Biochemist: A glutamate among oily side chains marks this site on the bacterial REDY-like protein HapK.

The target is: MRIIVLFNLKPEADPAAYENWARTTDIPGVRALPSVSDFQVHRATGVLGSDQPSPYAYFEVIDITDMAAFGADAASEAVQKVAGEFRQFADDPQFILTETL

The starting minibinder is: SEEEKREIPRRAAKKGRQKLIKKAEKLMKKIKKKGKPSKKNAEKLHEYMTLLFYILIRGSEEGMKDALKILKKIKKFGKKFGINFEPVDEQV

Structure prediction before any mutation:
């Protein structure tokens, strides 16, 4: 199961602080989950041929390969702590369901 | 305005999770009416649970609360109708 998450930061959030936290805490932590085969976070750097910024500053891609294990991983104290930290940065993410061709 | 730009994603996120919750509730009603789940319907309900767990860890505060509420309902439903979500159910 592959999900793409589109989000912006809350107005009060510091992008540099979020990105440092993502590199040091979020990405290593999620990639370590047994139920997850891949996790990537991308910063949008612009829209080709436009001066306007991307409508979403960040994109997450997660690949969940073990649905039975994912609930246990998601409910763990360590993951819930990280989830609380993510919530301090991110503003109402949108979840895009995908199928790999 | 900046406030309007932030509201568009918030409305989309809320609408999306509300549709997911409605699908999960509808599927549980379908299983209840039949008295037991088919393999296909049990797998579909498990897919909905997985999406709800991801909203639980990546959603807003409102999204987390909505996801938690429905996950508890699905857990109780699964025990009643013999759908095993272990270890997922015990940890929600």

Structural biologist: The binder's second helix covers that patch. All structures and binding effects here are computed, not measured.

Biochemist: Each trial alters the best design so far. How does changing binder arginine 6 to isoleucine affect binding?

Structural biologist: Hardly at all, by prediction. Either side chain rests against target Pro11 from the first helix. Arginine stays.

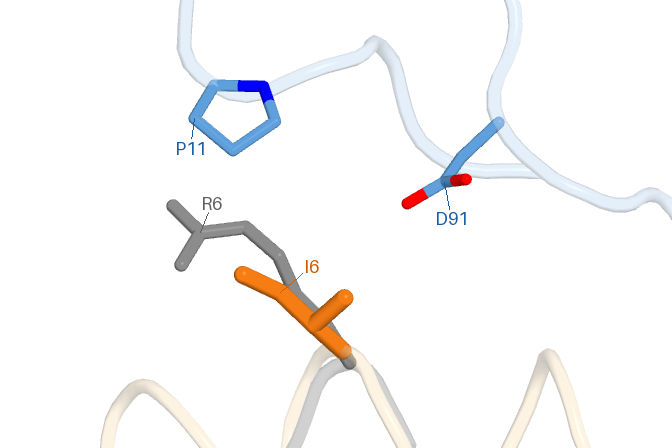
Arginine 6 to isoleucine, with the old side chain gray, the new orange, and target Pro11 and Asp91 blue. The close-ups each come from a single predicted structure, whose polar contacts are dashed; a bond that most other predictions lack is treated as absent in the text.

Biochemist: Does arginine 58 to tyrosine raise, lower or preserve binding?

Structural biologist: It sharply lowers predicted binding. Arg58, on the second helix, forms salt bridges with target Asp26 and Glu60 while lying against Phe86 and Phe95. Tyrosine lacks the charge, and no reliable pose emerges.

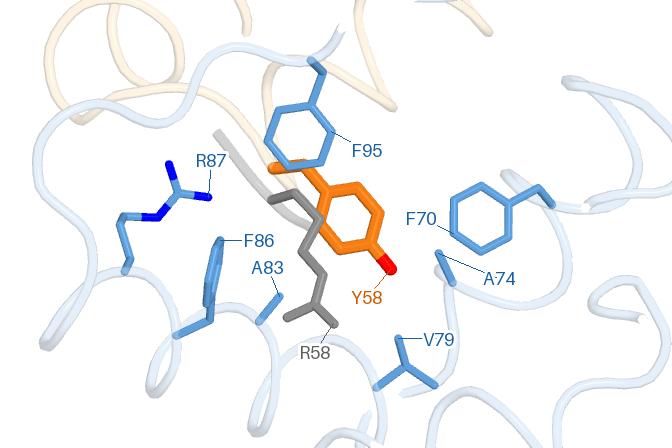
Arginine 58 to tyrosine, with target Phe86, Arg87 and Phe95.

Biochemist: Is arginine 58 to methionine worth pursuing?

Structural biologist: No, it's predicted to bind worse, and its placement is uncertain. Methionine is long and flexible but neutral, suggesting that reach alone is insufficient.

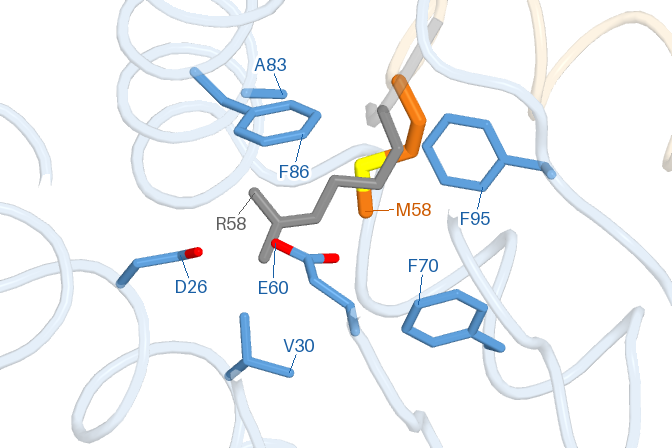
Arginine 58 to methionine, with target Asp26, Glu60 and Phe86.

Biochemist: Is valine 88 to tryptophan a gain, a loss or neutral?

Structural biologist: Neutral, as modelled. Tryptophan reaches from the fourth helix to target Gly71, where valine has no steady contact, but binder Gly59 and Glu61 let go of target Arg87. Valine stays.

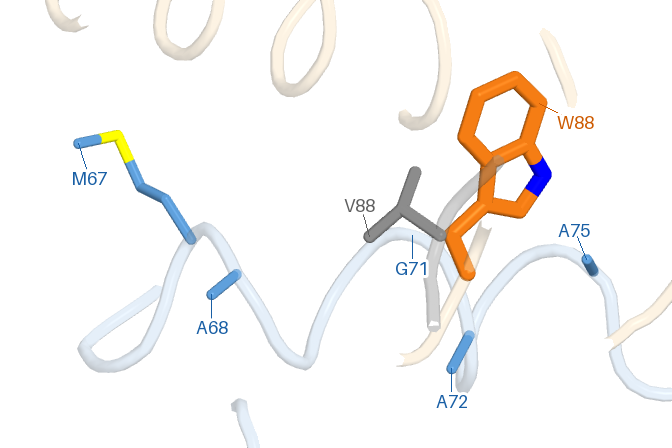
Valine 88 to tryptophan, with target Gly71 and Ala72.

Biochemist: Is glycine 63 to alanine an upgrade?

Structural biologist: Yes, a predicted upgrade, and it carries forward. Neither residue steadily touches the target, so contacts don't explain it. Alanine may stabilize the binder's third helix, since it favors helices more than glycine does.

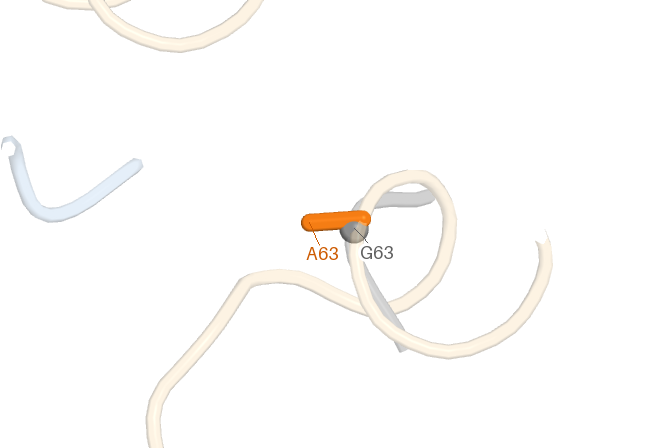
Glycine 63 to alanine, with no target residue close enough to draw.

Biochemist: How does threonine 50 to isoleucine affect binding?

Structural biologist: Negatively, in the prediction. Thr50, on the second helix, nestles against target Met1, Ile64 and Met67. With isoleucine the binder has no dependable placement, perhaps because the larger, hydroxyl-free side chain fits poorly.

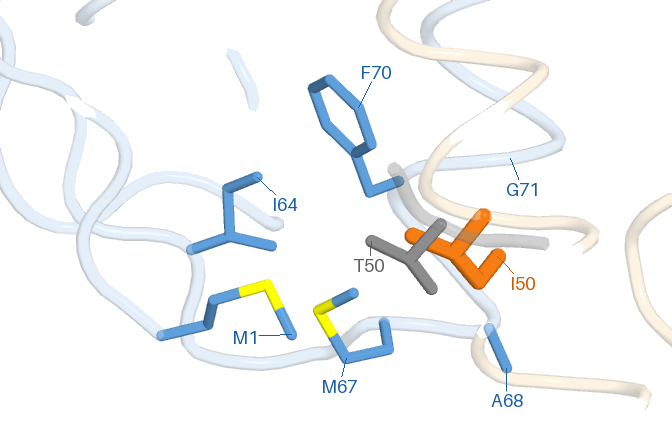
Threonine 50 to isoleucine, with target Met1, Ile64 and Met67.

Biochemist: Does lysine 79 to arginine strengthen, weaken or preserve binding?

Structural biologist: It preserves computed binding. This third-helix position keeps its charge and makes no lasting target contact either way. Lysine stays.

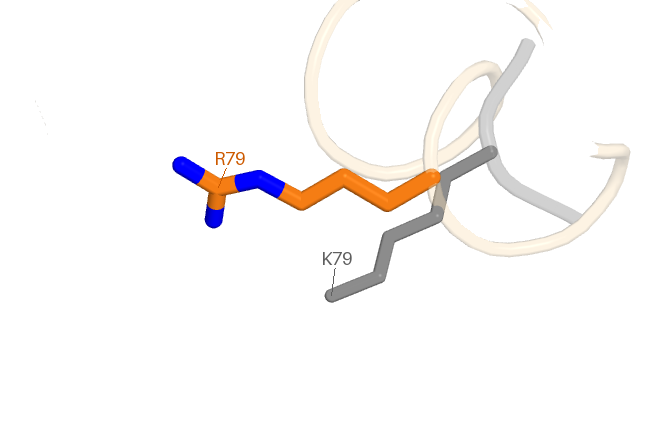
Lysine 79 to arginine, with no target residue close enough to draw.

Biochemist: Is tyrosine 54 to phenylalanine worth pursuing?

Structural biologist: Yes, it's predicted to bind better and joins Ala63 in the best design so far. This second-helix ring still meets target Ile3, Val5, Ile62, Phe70 and Phe95, but loses its hydrogen bond to Glu60. Binder Arg58 now presses against that glutamate. Burying the hydroxyl may cost more than its bond repays.

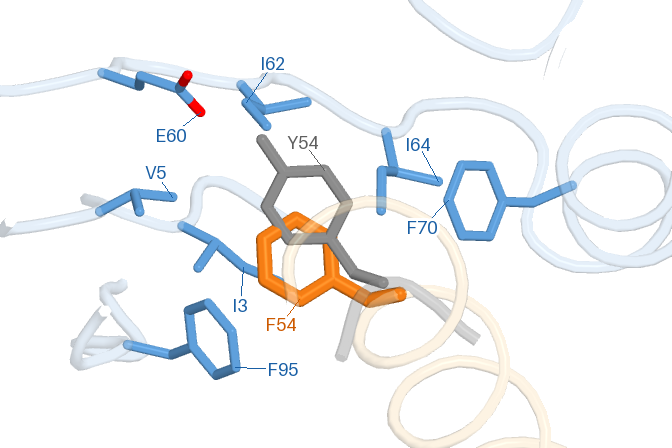
Tyrosine 54 to phenylalanine, with target Ile3, Glu60, Phe70 and Phe95.

Biochemist: With Phe54 in place, is threonine 50 to isoleucine a gain, a loss or neutral?

Structural biologist: A large predicted loss. Isoleucine keeps threonine's contact with target Met67 and adds Phe70, so the contacts don't account for it. Touching more needn't mean fitting better.

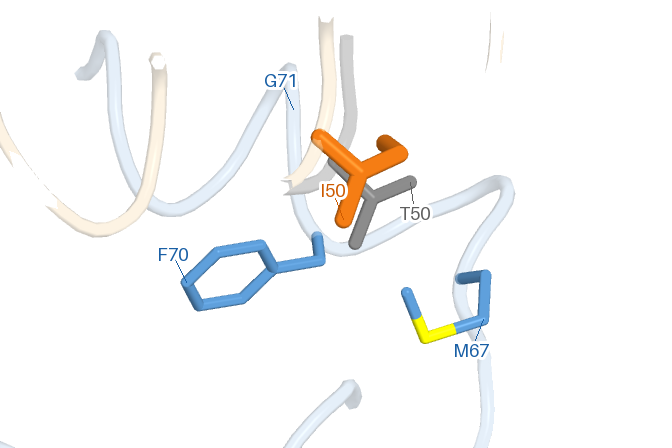
Threonine 50 to isoleucine, with target Met67, Phe70 and Gly71.

Biochemist: Is arginine 6 to valine an upgrade?

Structural biologist: No, a modelled downgrade. Here Arg6 touches target Pro11 and forms a salt bridge with Asp91, which valine only grazes. That bridge is absent from the starting design, which may explain why isoleucine is tolerated there.

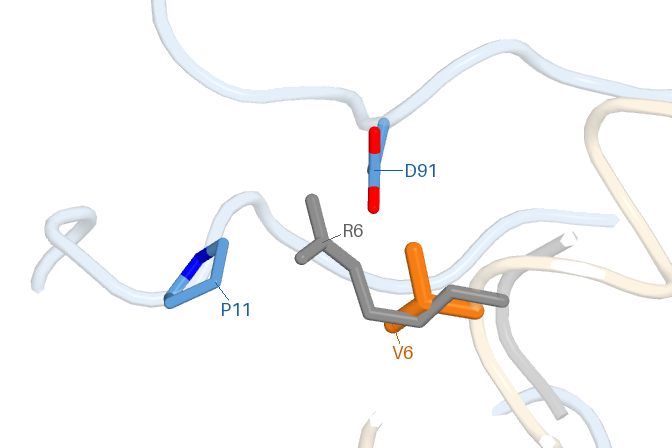
Arginine 6 to valine, with target Pro11 and Asp91.

Biochemist: What does phenylalanine 53 to arginine do to binding?

Structural biologist: It's predicted to weaken it greatly. The second-helix ring covers target Phe70, Gly71 and Ala74, while arginine retains only Gly71. A flexible, charged chain probably suits this nonpolar surface poorly.

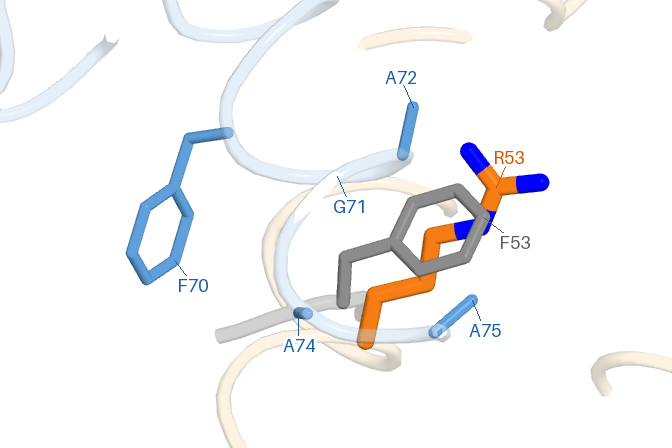
Phenylalanine 53 to arginine, with target Phe70, Gly71 and Ala74.

Biochemist: Does valine 88 to leucine raise, lower or preserve binding?

Structural biologist: It lowers modelled binding steeply. Valine now touches target Gly71, as does leucine, but first-helix contacts rearrange and binder Arg6 loses its bridge to target Asp91. The cause is unclear, and bulk alone is a weak explanation given the earlier neutral tryptophan.

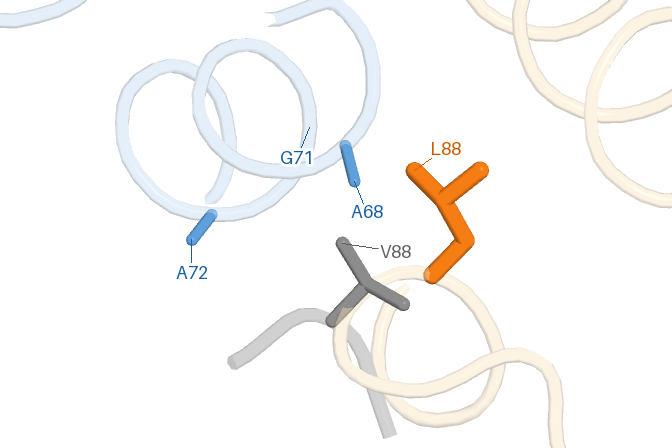
Valine 88 to leucine, with target Ala68, Gly71 and Ala72.

Biochemist: Is glutamate 61 to glutamine worth pursuing?

Structural biologist: No, weaker binding is expected. Both lean on target Arg87 from the third helix. The negative charge may help attract that arginine even without a salt bridge.

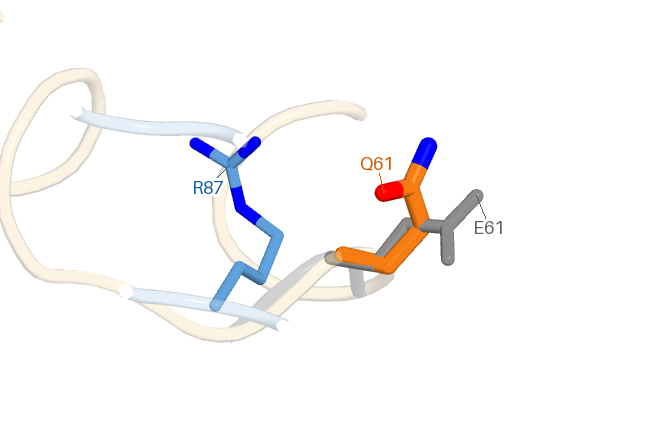
Glutamate 61 to glutamine, with target Arg87.

Biochemist: How would you label arginine 58 to leucine?

Structural biologist: A large computed loss, with no trustworthy pose. Leucine might suit target Ile62, Phe86 and Phe95, which arginine touches, but it cannot pair with Asp26 and Glu60.

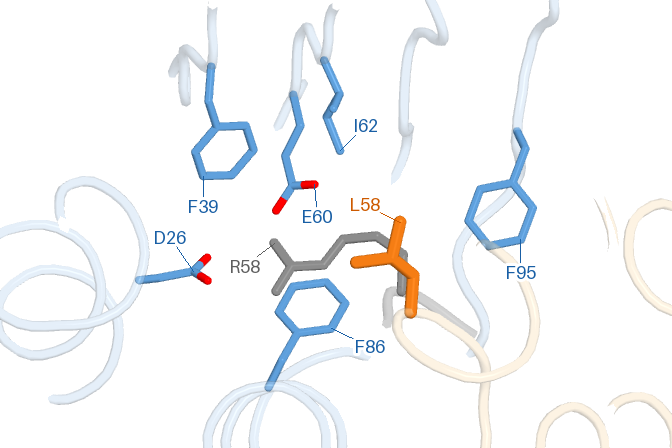
Arginine 58 to leucine, laid onto the earlier pose, with target Asp26, Glu60 and Phe95.

Biochemist: Is phenylalanine 53 to threonine an upgrade?

Structural biologist: No, a major predicted downgrade. Threonine loses target Phe70 and merely brushes Gly71 and Ala74. Like arginine, it seems unable to replace the ring's broad nonpolar face.

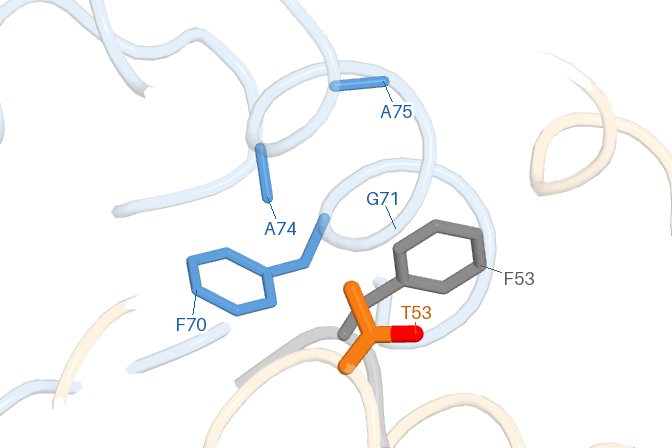
Phenylalanine 53 to threonine, with target Phe70, Gly71 and Ala74.

Biochemist: How is binding affected by methionine 64 to histidine?

Structural biologist: Very negatively, as computed. Histidine keeps this third-helix contact with target Arg87 and even adds a hydrogen bond to it. However, binder Leu56 loses its backbone bond to target Gln80, and binder Arg58 no longer presses against target Glu60. Flexible methionine may accommodate its neighbors better.

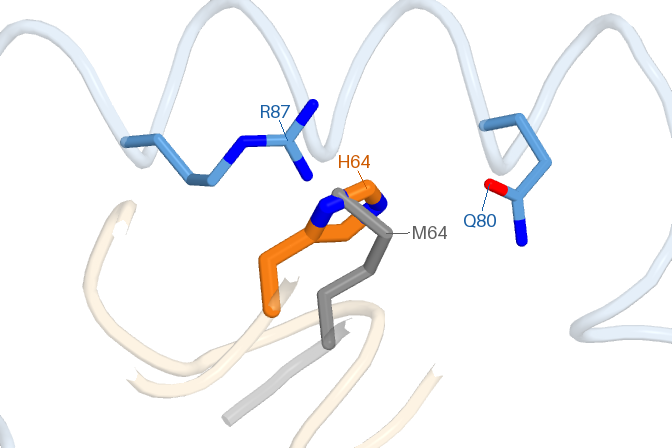
Methionine 64 to histidine, with target Gln80 and Arg87.

Biochemist: Does arginine 58 to valine raise, lower or preserve binding?

Structural biologist: It greatly lowers predicted binding. The binder shifts, and valine settles against target Ala83, Phe86, Pro93 and Phe95 without arginine's salt bridges. Every replacement tried here is uncharged and fares worse, which points to the charge pairing.

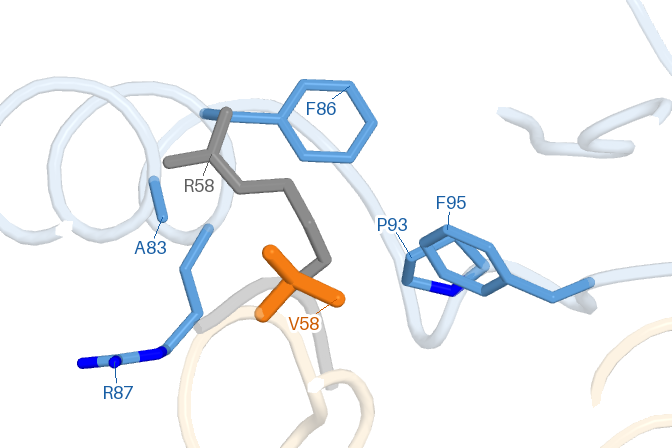
Arginine 58 to valine, with the old binder laid onto the new pose beside target Phe86, Pro93 and Phe95.

Biochemist: Is leucine 56 to tyrosine worth pursuing?

Structural biologist: Yes, it's predicted to bind far better, and it stays. This second-helix position keeps its backbone hydrogen bond to target Arg87 and loses the one to Gln80. Elsewhere, binder Ala12 gains target Gln94, and binder Thr50 gains target Phe70 and Gly71, while other contacts lapse. The ring has no evident target partner, so it may help by reseating the binder.

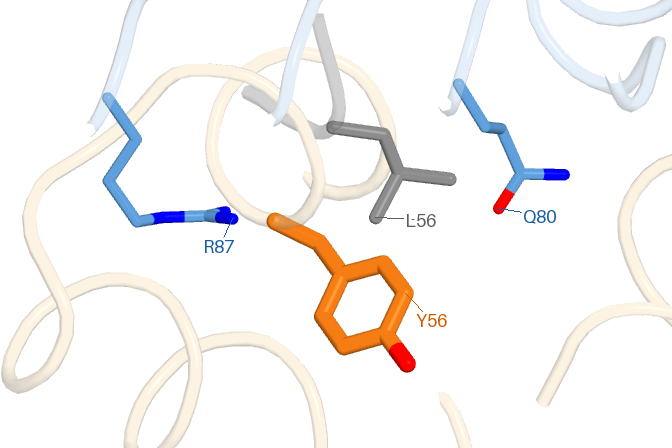
Leucine 56 to tyrosine, with target Gln80 and Arg87.

Biochemist: Which design is best overall?

Structural biologist: The one combining glycine 63 to alanine, tyrosine 54 to phenylalanine and leucine 56 to tyrosine. It's predicted to bind far better than the start, with a confidently modelled interface.

Its sequence is: SEEEKREIPRRAAKKGRQKLIKKAEKLMKKIKKKGKPSKKNAEKLHEYMTLLFFIYIRGSEEAMKDALKILKKIKKFGKKFGINFEPVDEQV

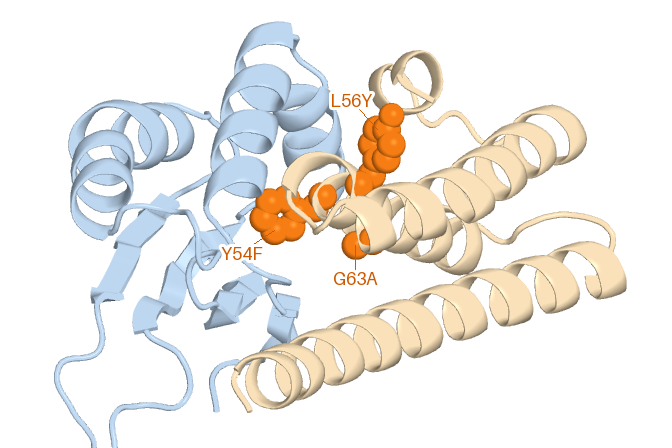
The final complex, with the target pale blue, the binder pale orange and the changed side chains as orange spheres.

Biochemist: So what does HapK want from a binder?

Structural biologist: The predictions favor a second helix carrying Arg58 to pair with target Asp26 and Glu60, Phe54 against target Ile3, Phe70 and Phe95, and Phe53 over target Ala74. That helix also does best with compact, polar Thr50 and with Tyr56. Around it, the predictions favor binder Glu61 and Met64 beside target Arg87, binder Arg6 near target Asp91, binder Val88 against target Gly71, and helix-friendly alanine at binder position 63.

On the binder, they argue against removing the charge at 58 or 61, trading the ring at 53 for a polar side chain, or placing valine at 6, isoleucine at 50, histidine at 64 or leucine at 88. An extra contact or hydrogen bond alone is a poor guide to predicted binding.